# Shaping a minibinder for acyl-CoA thioesterase

The target is an acyl-CoA thioesterase, an enzyme that splits acyl-CoA into a free acid and coenzyme A.

Target sequence: MVHAFTHPIQIEFAHTDMAGIVHFAKFFEFMEATEHAFFRSFGQDVHLQEGARVSGWVRAHAECDYLIPVRYPDEITIHLRVLRKGNKSLTYGFTFECTGDQGPQVVATGKLVVVHLTGMHGEEAPHSAPIPTTVSELIEEAPDQVTP

Starting binder: SADWPYRIRIIEHNPYEDDGSPAKDENGESEPPSIEIQQETGTKTATIRLIFDEDGNLVSRSLTYSEMTDEDLQVLFDFLRQ

Here is the predicted structure of the unmutated complex.
Amino acid sequence: MVHAFTHPIQIEFAHTDMAGIVHFAKFFEFMEATEHAFFRSFGQDVHLQEGARVSGWVRAHAECDYLIPVRYPDEITIHLRVLRKGNKSLTYGFTFECTGDQGPQVVATGKLVVVHLTGMHGEEAPHSAPIPTTVSELIEEAPDQVTP
Amino acid sequence: SADWPYRIRIIEHNPYEDDGSPAKDENGESEPPSIEIQQETGTKTATIRLIFDEDGNLVSRSLTYSEMTDEDLQVLFDFLRQ
């Protein structure tokens, strides 16, 4: 079972603003890319299509704390941890690191709460559904230093 | 590497609970989508809150702050502009 994933992102000029700093909205895109790569790492896809029926995930909550500016040509190492596995939802924590003079340095942190929906693009309104067993059997919550 | 002189947090909230049900406010009505932007540097704080309707239109915008000068607030606005 898996509970963590590490994903590199090379910063390009297209990610930066006129000040040469990675635009804040790009971090949300990086978290999404990391989630997609995480699913692929255990043989799954966030998007499932069976004929006309589509299921996927919607973002109920997303947040990012910006601590240190990131610039071209920095490389970000993104650490994803599964913080919570619900019946219909997953919560991910993210740590964004760059190499600093004293070793790895946290430049941002993030969190996503996603809800599984089925019936997307179908004739009926989409609705929440339990996490697919093909996913729920492969994912576990990451250990923490304090357990109830 | 250069240190960032302040801390910014951006929170996007959509109208779903962790269990997949529609989010409800304290009155039992559907909670609207929102974005909150928080800046904190020492004792200086600022919070921008944006509330959207079901179609994605901005319907409410607020700013609250403490101990911020106009110059301090301009740094936050410049961050959000880009």

The site centers on a target strand running from Val58 to Tyr66, beside the helical residues Phe24 and Phe28. The 82-residue binder pairs its first strand with that strand through backbone hydrogen bonds, while its helix rests against target Phe24. All structures and binding outcomes here, however plausible, are computed rather than measured.

Each round mutates the current lead, which at first is the starting binder.

## Round 1

We try E12Y, D18Y, E26A and Q82S. Binder Glu12 pairs with target Ala62, Asp18 bonds to target Ser89, Gln82 meets target Asp17 and His23, and Glu26 has no lasting contact. Does the variant outperform the start?

No, they are predicted to perform alike, so the start stays. Tyr18 reaches target Val113 and Ser82 hydrogen-bonds to target Asp17, but position 12 loses its packing. These effects may cancel.

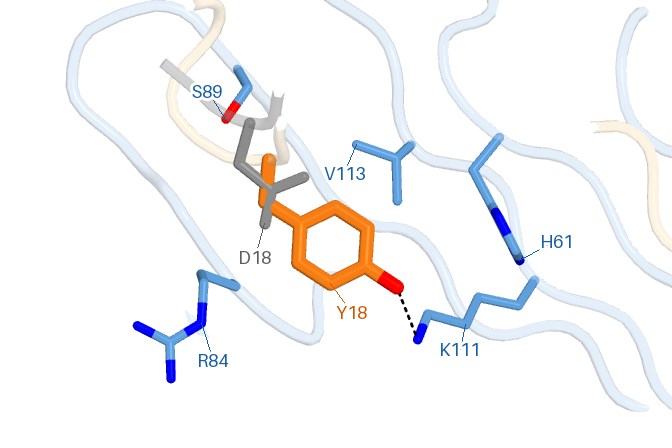
D18Y near target Ser89 and Val113, with the old side chain gray, the new one orange and target residues blue. These views use one predicted model apiece and draw its polar contacts as dashes; the text counts only contacts that most of the models share.

## Round 2

Next come I10V, E12F, D18E and Q39M. Binder Ile10 nestles among target Phe24, Phe28 and Tyr66, Glu12 and Asp18 meet target Ala62 and Ser89, and Gln39 lies outside the interface. What happens to target engagement?

It probably strengthens, and this variant becomes the current lead. Val10 keeps the aromatic contacts, Phe12 reaches target Phe28, Glu18 forms a salt bridge with target Arg84, and His13 bonds to target His61. Ring packing and charge pairing may both help, though neither is isolated.

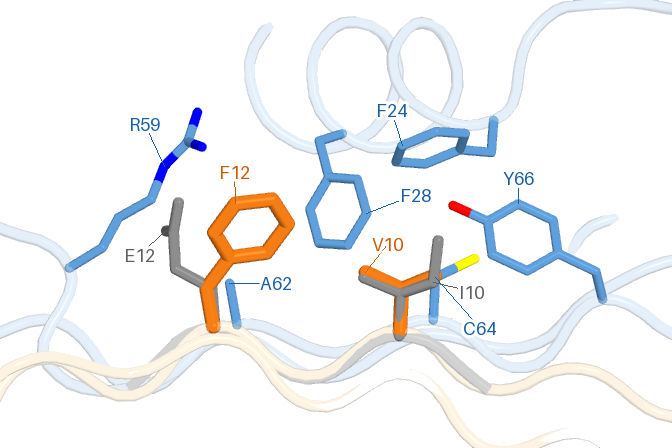
I10V and E12F beside target Phe24, Phe28, Ala62 and Tyr66.

## Round 3

F12R replaces the ring against target Phe28, and E17W enlarges a loop residue that grazes target Val115. Does binding go up, go down or stay flat?

Down, in the prediction. Arg12 still touches Phe28 and Trp17 reaches target Val58, Leu117 and Ser128, but the bond to target His61 disappears. A charge beside an aromatic patch may cost more than the tryptophan returns.

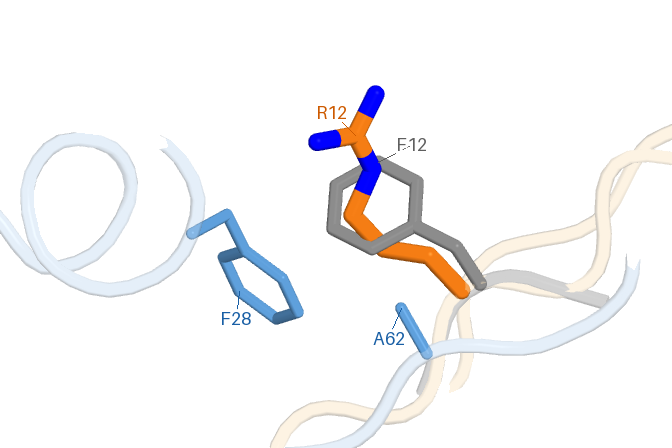
F12R beside target Phe28 and Ala62.

## Round 4

R9Y alone replaces a first-strand arginine that forms salt bridges with target Glu63 and Asp65. Is binding weaker or stronger?

It is predicted to be far weaker. Tyr9 hydrogen-bonds to Glu63 and lies along the target strand, but it is neutral. This acidic pair appears to favor a positive partner.

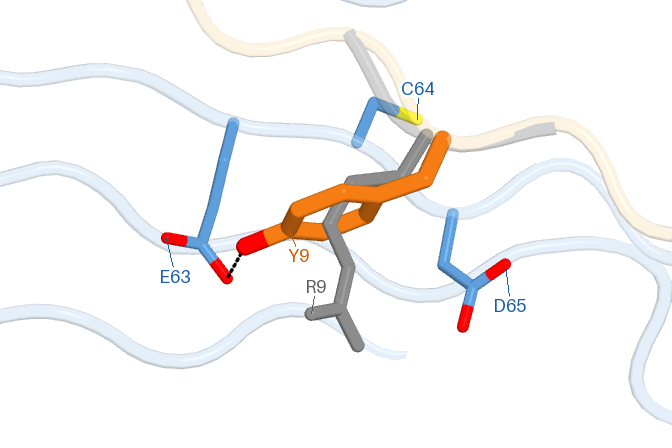
R9Y opposite target Glu63, Cys64 and Asp65.

## Round 5

Consider R7Y, I8V, I11L and D19K. Binder Arg7 pairs its charge with target Asp65, Ile8 and Ile11 touch target Tyr66 and Glu63 respectively, and Asp19 skims target Lys88 and Ser128. How would you describe the impact on binding?

Negative, most likely. Val8 and Leu11 keep their contacts, and the Lys19 backbone bonds to Ser128. However, Tyr7 trades a salt bridge for a hydrogen bond, and binder Arg9 loses its bridge to Glu63, suggesting poorer charge pairing.

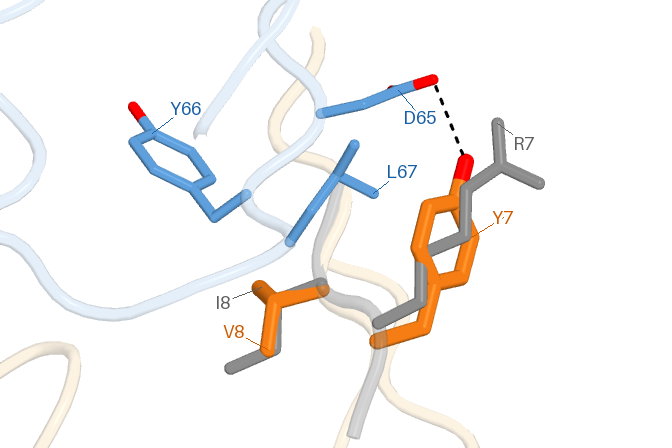
R7Y and I8V along target Asp65, Tyr66 and Leu67.

## Round 6

F12I alters the contact with target Phe28, while E18P replaces the partner of target Arg84 and Ser89. Does this variant outperform the current lead?

No, predicted binding is similar, and the lead stays. Ile12 still touches Phe28, whereas Pro18 makes no lasting contact. The loop's salt bridge may be dispensable, unless isoleucine offsets its loss.

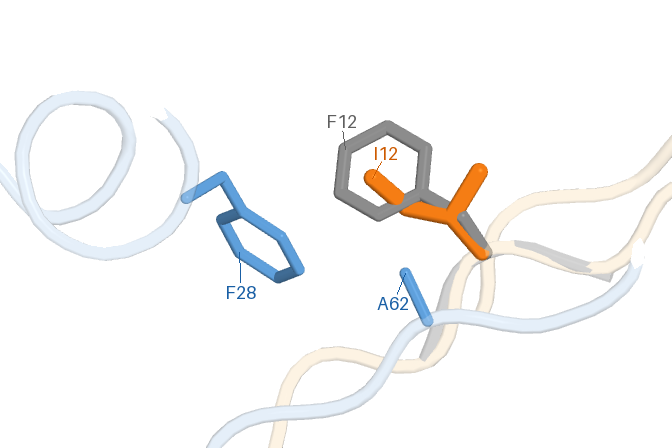
F12I next to target Phe28 and Ala62.

## Round 7

R7K, R9P, I11L and E18K change three strand residues facing target Glu63 and Asp65, plus the loop partner of target Arg84. What consequence would you predict for engagement?

Probably much weaker engagement, with no reliable bound arrangement. Proline can disrupt a strand and Lys18 could repel Arg84, but there are no contacts to confirm either idea.

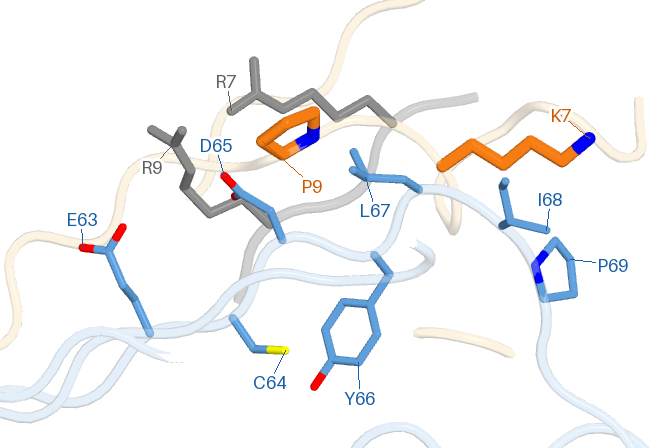
R9P and R7K laid onto the earlier design's pose, near target Glu63, Asp65 and Leu67.

## Round 8

R7K changes the residue touching target Asp65 and Leu67, and V10A trims the one among target Phe24, Phe28 and Tyr66. Up, down or flat?

Predicted binding goes down. Lys7 loses its hold, and binder Arg9 loses its bridge to target Glu63. Ala10 keeps its neighbors but presumably fills less space, while lysine may lack arginine's reach and bonding geometry.

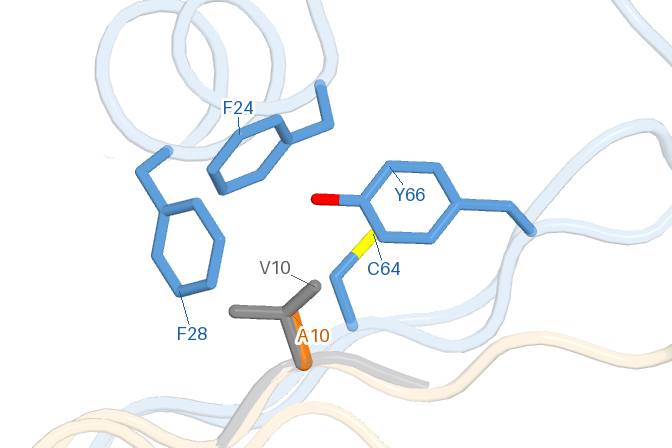
V10A among target Phe24, Phe28, Cys64 and Tyr66.

## Round 9

I8M, V10Y and F12L alter the strand face touching target Tyr66, Phe24 and Phe28, while R81M changes a residue brushing target His23. Weaker or stronger?

Much weaker, by prediction, and the binder cannot be placed with confidence. Tyrosine may be too bulky for position 10, although the other mutations could contribute.

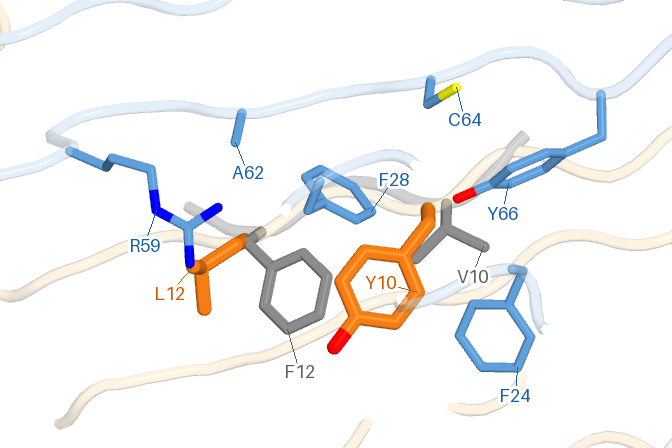
V10Y and F12L with target Phe24, Phe28 and Tyr66.

## Round 10

Now take R7N, V10H, F79I and Q82T. Binder Arg7 bridges to target Asp65, Val10 and Phe79 share target Phe24 and Tyr66, and Gln82 touches target His23. What is the likely impact?

Strongly negative, with no dependable modelled complex. Placing polar histidine among aromatic rings while removing a positive charge is one possible explanation.

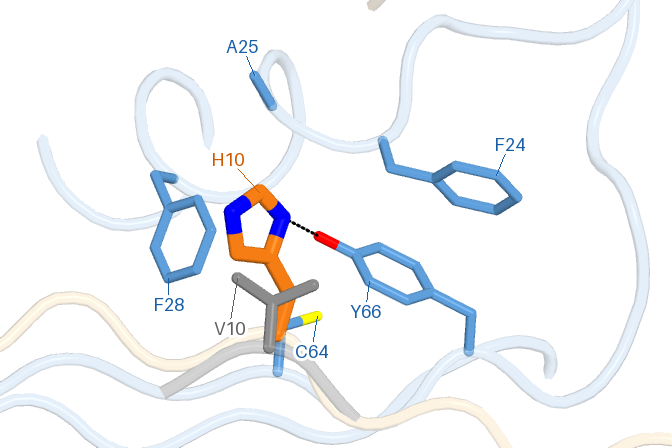
V10H with target Phe24, Phe28 and Tyr66.

## Round 11

This round combines Y6F, E18D, F79L and Q82N. In that order, the old residues graze target Tyr66 and Leu67, bridge to target Arg84, cover target Phe24 and Tyr66, and touch target His23. Does the variant outperform the current lead?

No, it is predicted to underperform badly. Asp18 loses the bridge, Leu79 loses Tyr66 and Phe6 has no stable contact, though Asn82 retains His23. Binder Arg9 also loses its bridge to target Glu63. These losses seem to outweigh new packing of binder Trp4 and Ile8 on Phe24.

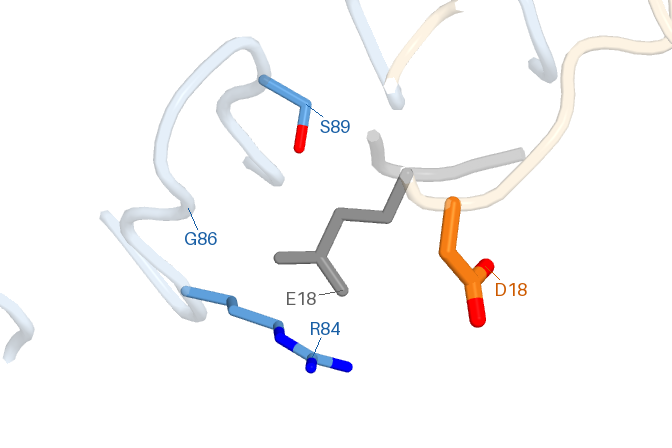
E18D near target Arg84, Gly86 and Ser89.

## Round 12

E17L changes the loop residue skimming target Val115, and F79L replaces the helix's ring against target Phe24 and Tyr66. What follows for engagement?

It probably weakens. Leu17 only brushes target Ser128, and Leu79 again misses Tyr66. Binder Leu80 leaves Phe24, and Arg7 loses its bridge to target Asp65. Position 79 may need a ring to span both aromatic partners.

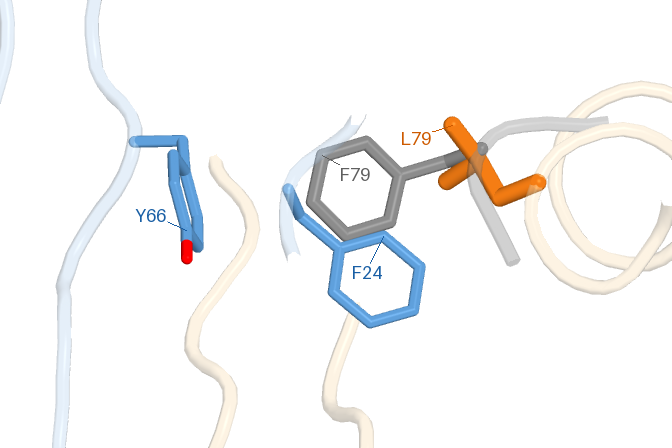
F79L beside target Phe24 and Tyr66.

## Round 13

I35M alone changes a second-strand residue with no regular target contact. Is binding up, down or flat?

Up, in the prediction, so the mutation joins the current lead. Met35 now rests against target Phe24. Its longer, flexible side chain apparently reaches a surface that branched isoleucine cannot.

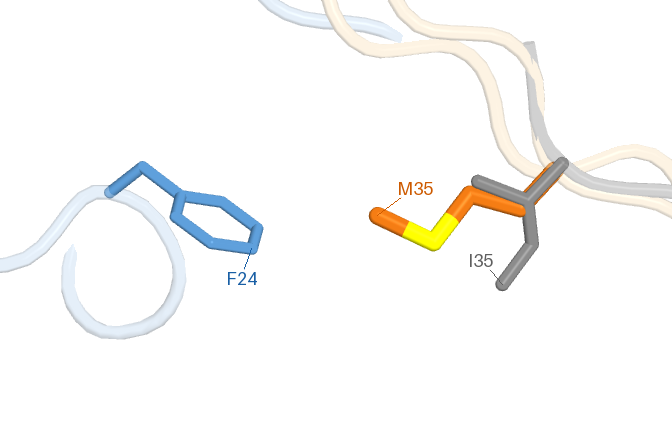
I35M near target Phe24.

## Round 14

We try V10F, I11L, F12L and Y16S. Binder Val10 and Phe12 meet the target's aromatic patch, Ile11 touches target Glu63, and Tyr16 covers target Val58 and Ala60. Weaker or stronger?

Far weaker is the prediction, and no trustworthy pose emerges. Crowding at position 10 is again plausible, as is lost packing at position 16.

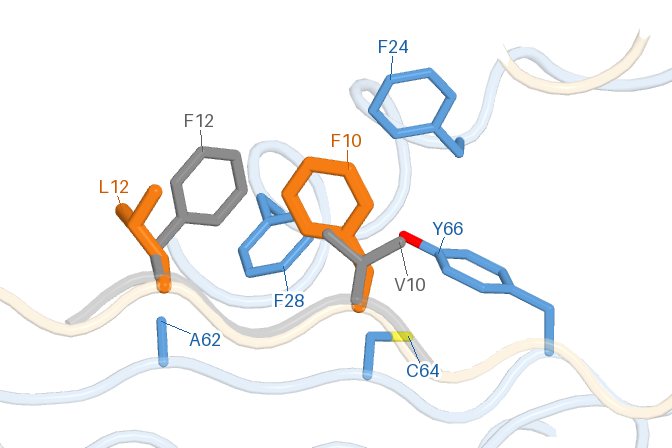
V10F and F12L with target Phe24, Phe28 and Tyr66.

## Round 15

R9V puts a strand-favoring valine in place of the arginine bridging target Glu63 and Asp65. How would you describe its impact?

Negative, most likely. Val9 touches Asp65 but forms neither salt bridge. Two separate single mutations now suggest that charge matters here.

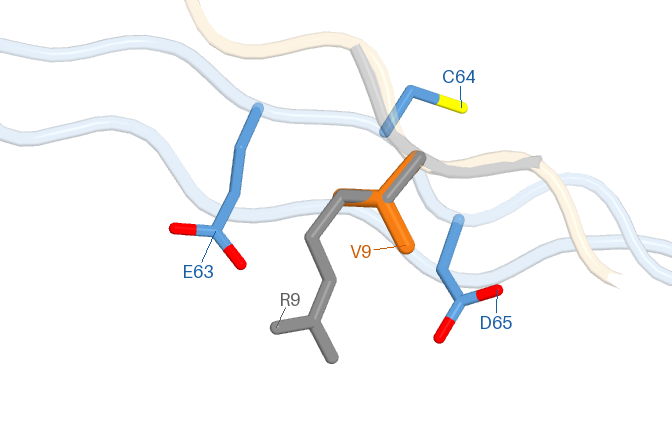
R9V opposite target Glu63, Cys64 and Asp65.

## Round 16

H13E and N14F sit at the end of the first strand. Binder His13 now only grazes target Ala60 and His61, while Asn14 pairs with the Ala60 backbone. Does the variant outperform the current lead?

Yes, it is predicted to, and both mutations are kept. Glu13 packs and hydrogen-bonds with His61, while Phe14 retains the backbone bond and covers target Arg59 and Ala60. Binder Glu18 gains contacts with target Ser89 and Val113, though Asp19 releases target Ser128. Fuller coverage of the strand probably helps.

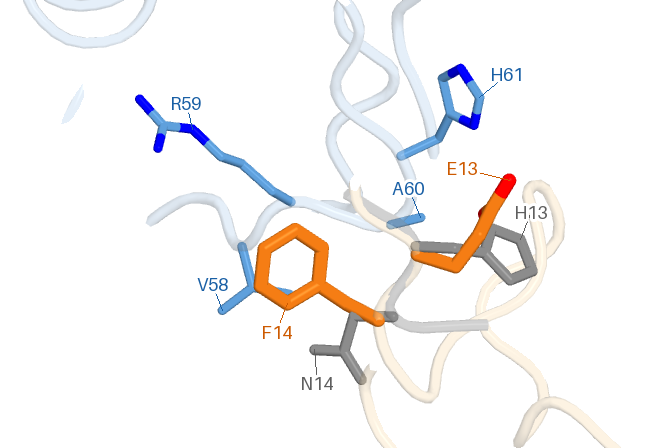
N14F and H13E along target Arg59, Ala60 and His61.

## Round 17

P22I, S30P and D55N lie in binder loops and Q38D in its second strand, all without steady target contact. What do you predict for engagement?

Probably stronger engagement, and all four enter the current lead. The new residues make no steady contact either, so the interface does not explain the gain.

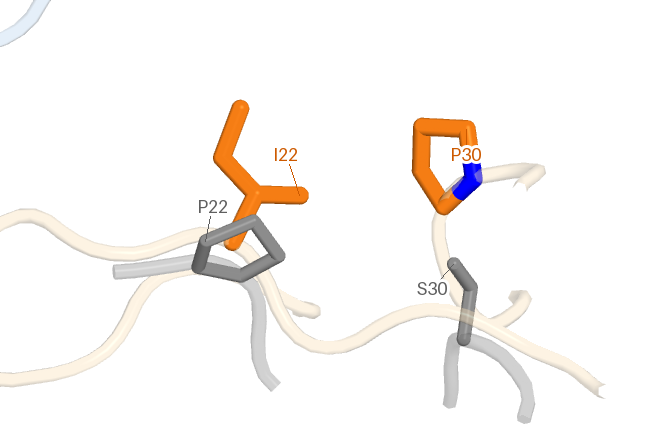
P22I and S30P, with no target residue close enough to draw.

## Round 18

Consider E13A, M35P, L80I and Q82M. Binder Glu13 bonds to target His61, Met35 and Leu80 press on target Phe24, and Gln82 touches target Asp17 and His23. Up, down or flat?

Predicted binding is sharply down, and the binder shifts. Ile80 keeps Phe24, but Ala13 loses the hydrogen bond, and Pro35 and Met82 disengage. Those losses probably add up, and proline may also distort the second strand.

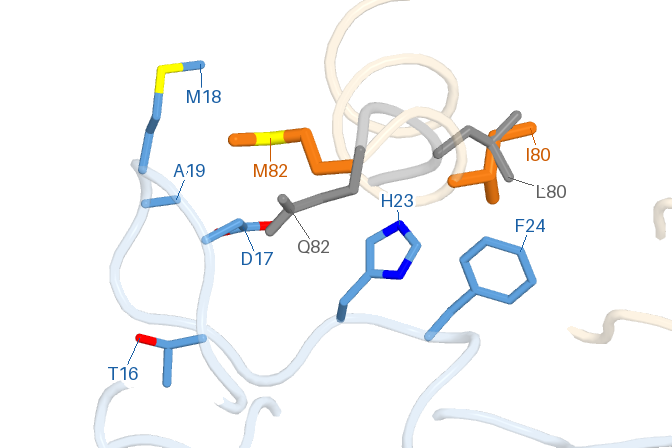
Q82M and L80I near target Asp17, His23 and Phe24.

## What this target wants

The best design comes from round 17 and is predicted to bind far better than the start. It carries I10V, E12F, H13E, N14F, D18E, P22I, S30P, I35M, Q38D, Q39M and D55N.

Final sequence: SADWPYRIRVIFEFPYEEDGSIAKDENGEPEPPSMEIDMETGTKTATIRLIFDENGNLVSRSLTYSEMTDEDLQVLFDFLRQ

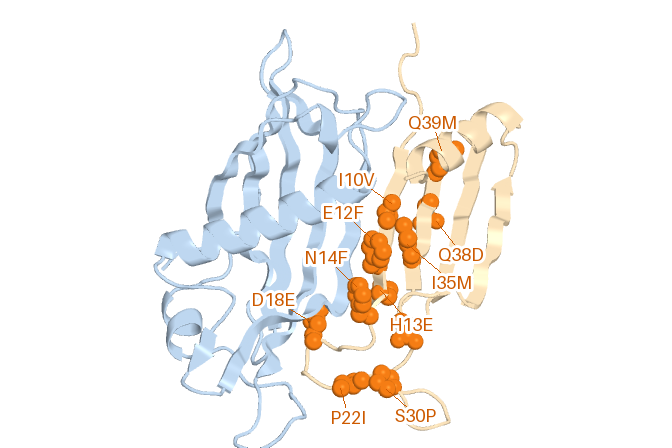
The final complex, with the target pale blue, the binder pale orange and side chains that differ from the start as orange spheres.

The predictions favor a binder strand whose positions 8, 10, 12 and 14 pair with the backbones of target Tyr66, Cys64, Ala62 and Ala60. Around the target's aromatic patch, they favor hydrophobic binder residues: compact Val10, phenylalanine or isoleucine at 12, far-reaching Met35, and Phe79 and Leu80 on the helix.

On the strand's other face, binder Arg7 and Arg9 suit the target's acidic Glu63 and Asp65, and Glu13 suits target His61. Binder Phe14 and Tyr16 extend the packing over target Val58 to Ala60, while position 18 appears more forgiving.

The predictions argue most directly against removing Arg9. They also disfavor replacing Arg7, putting a ring or alanine at 10, shrinking Phe79 and placing proline in either contacting strand, although these warnings come from combined mutations.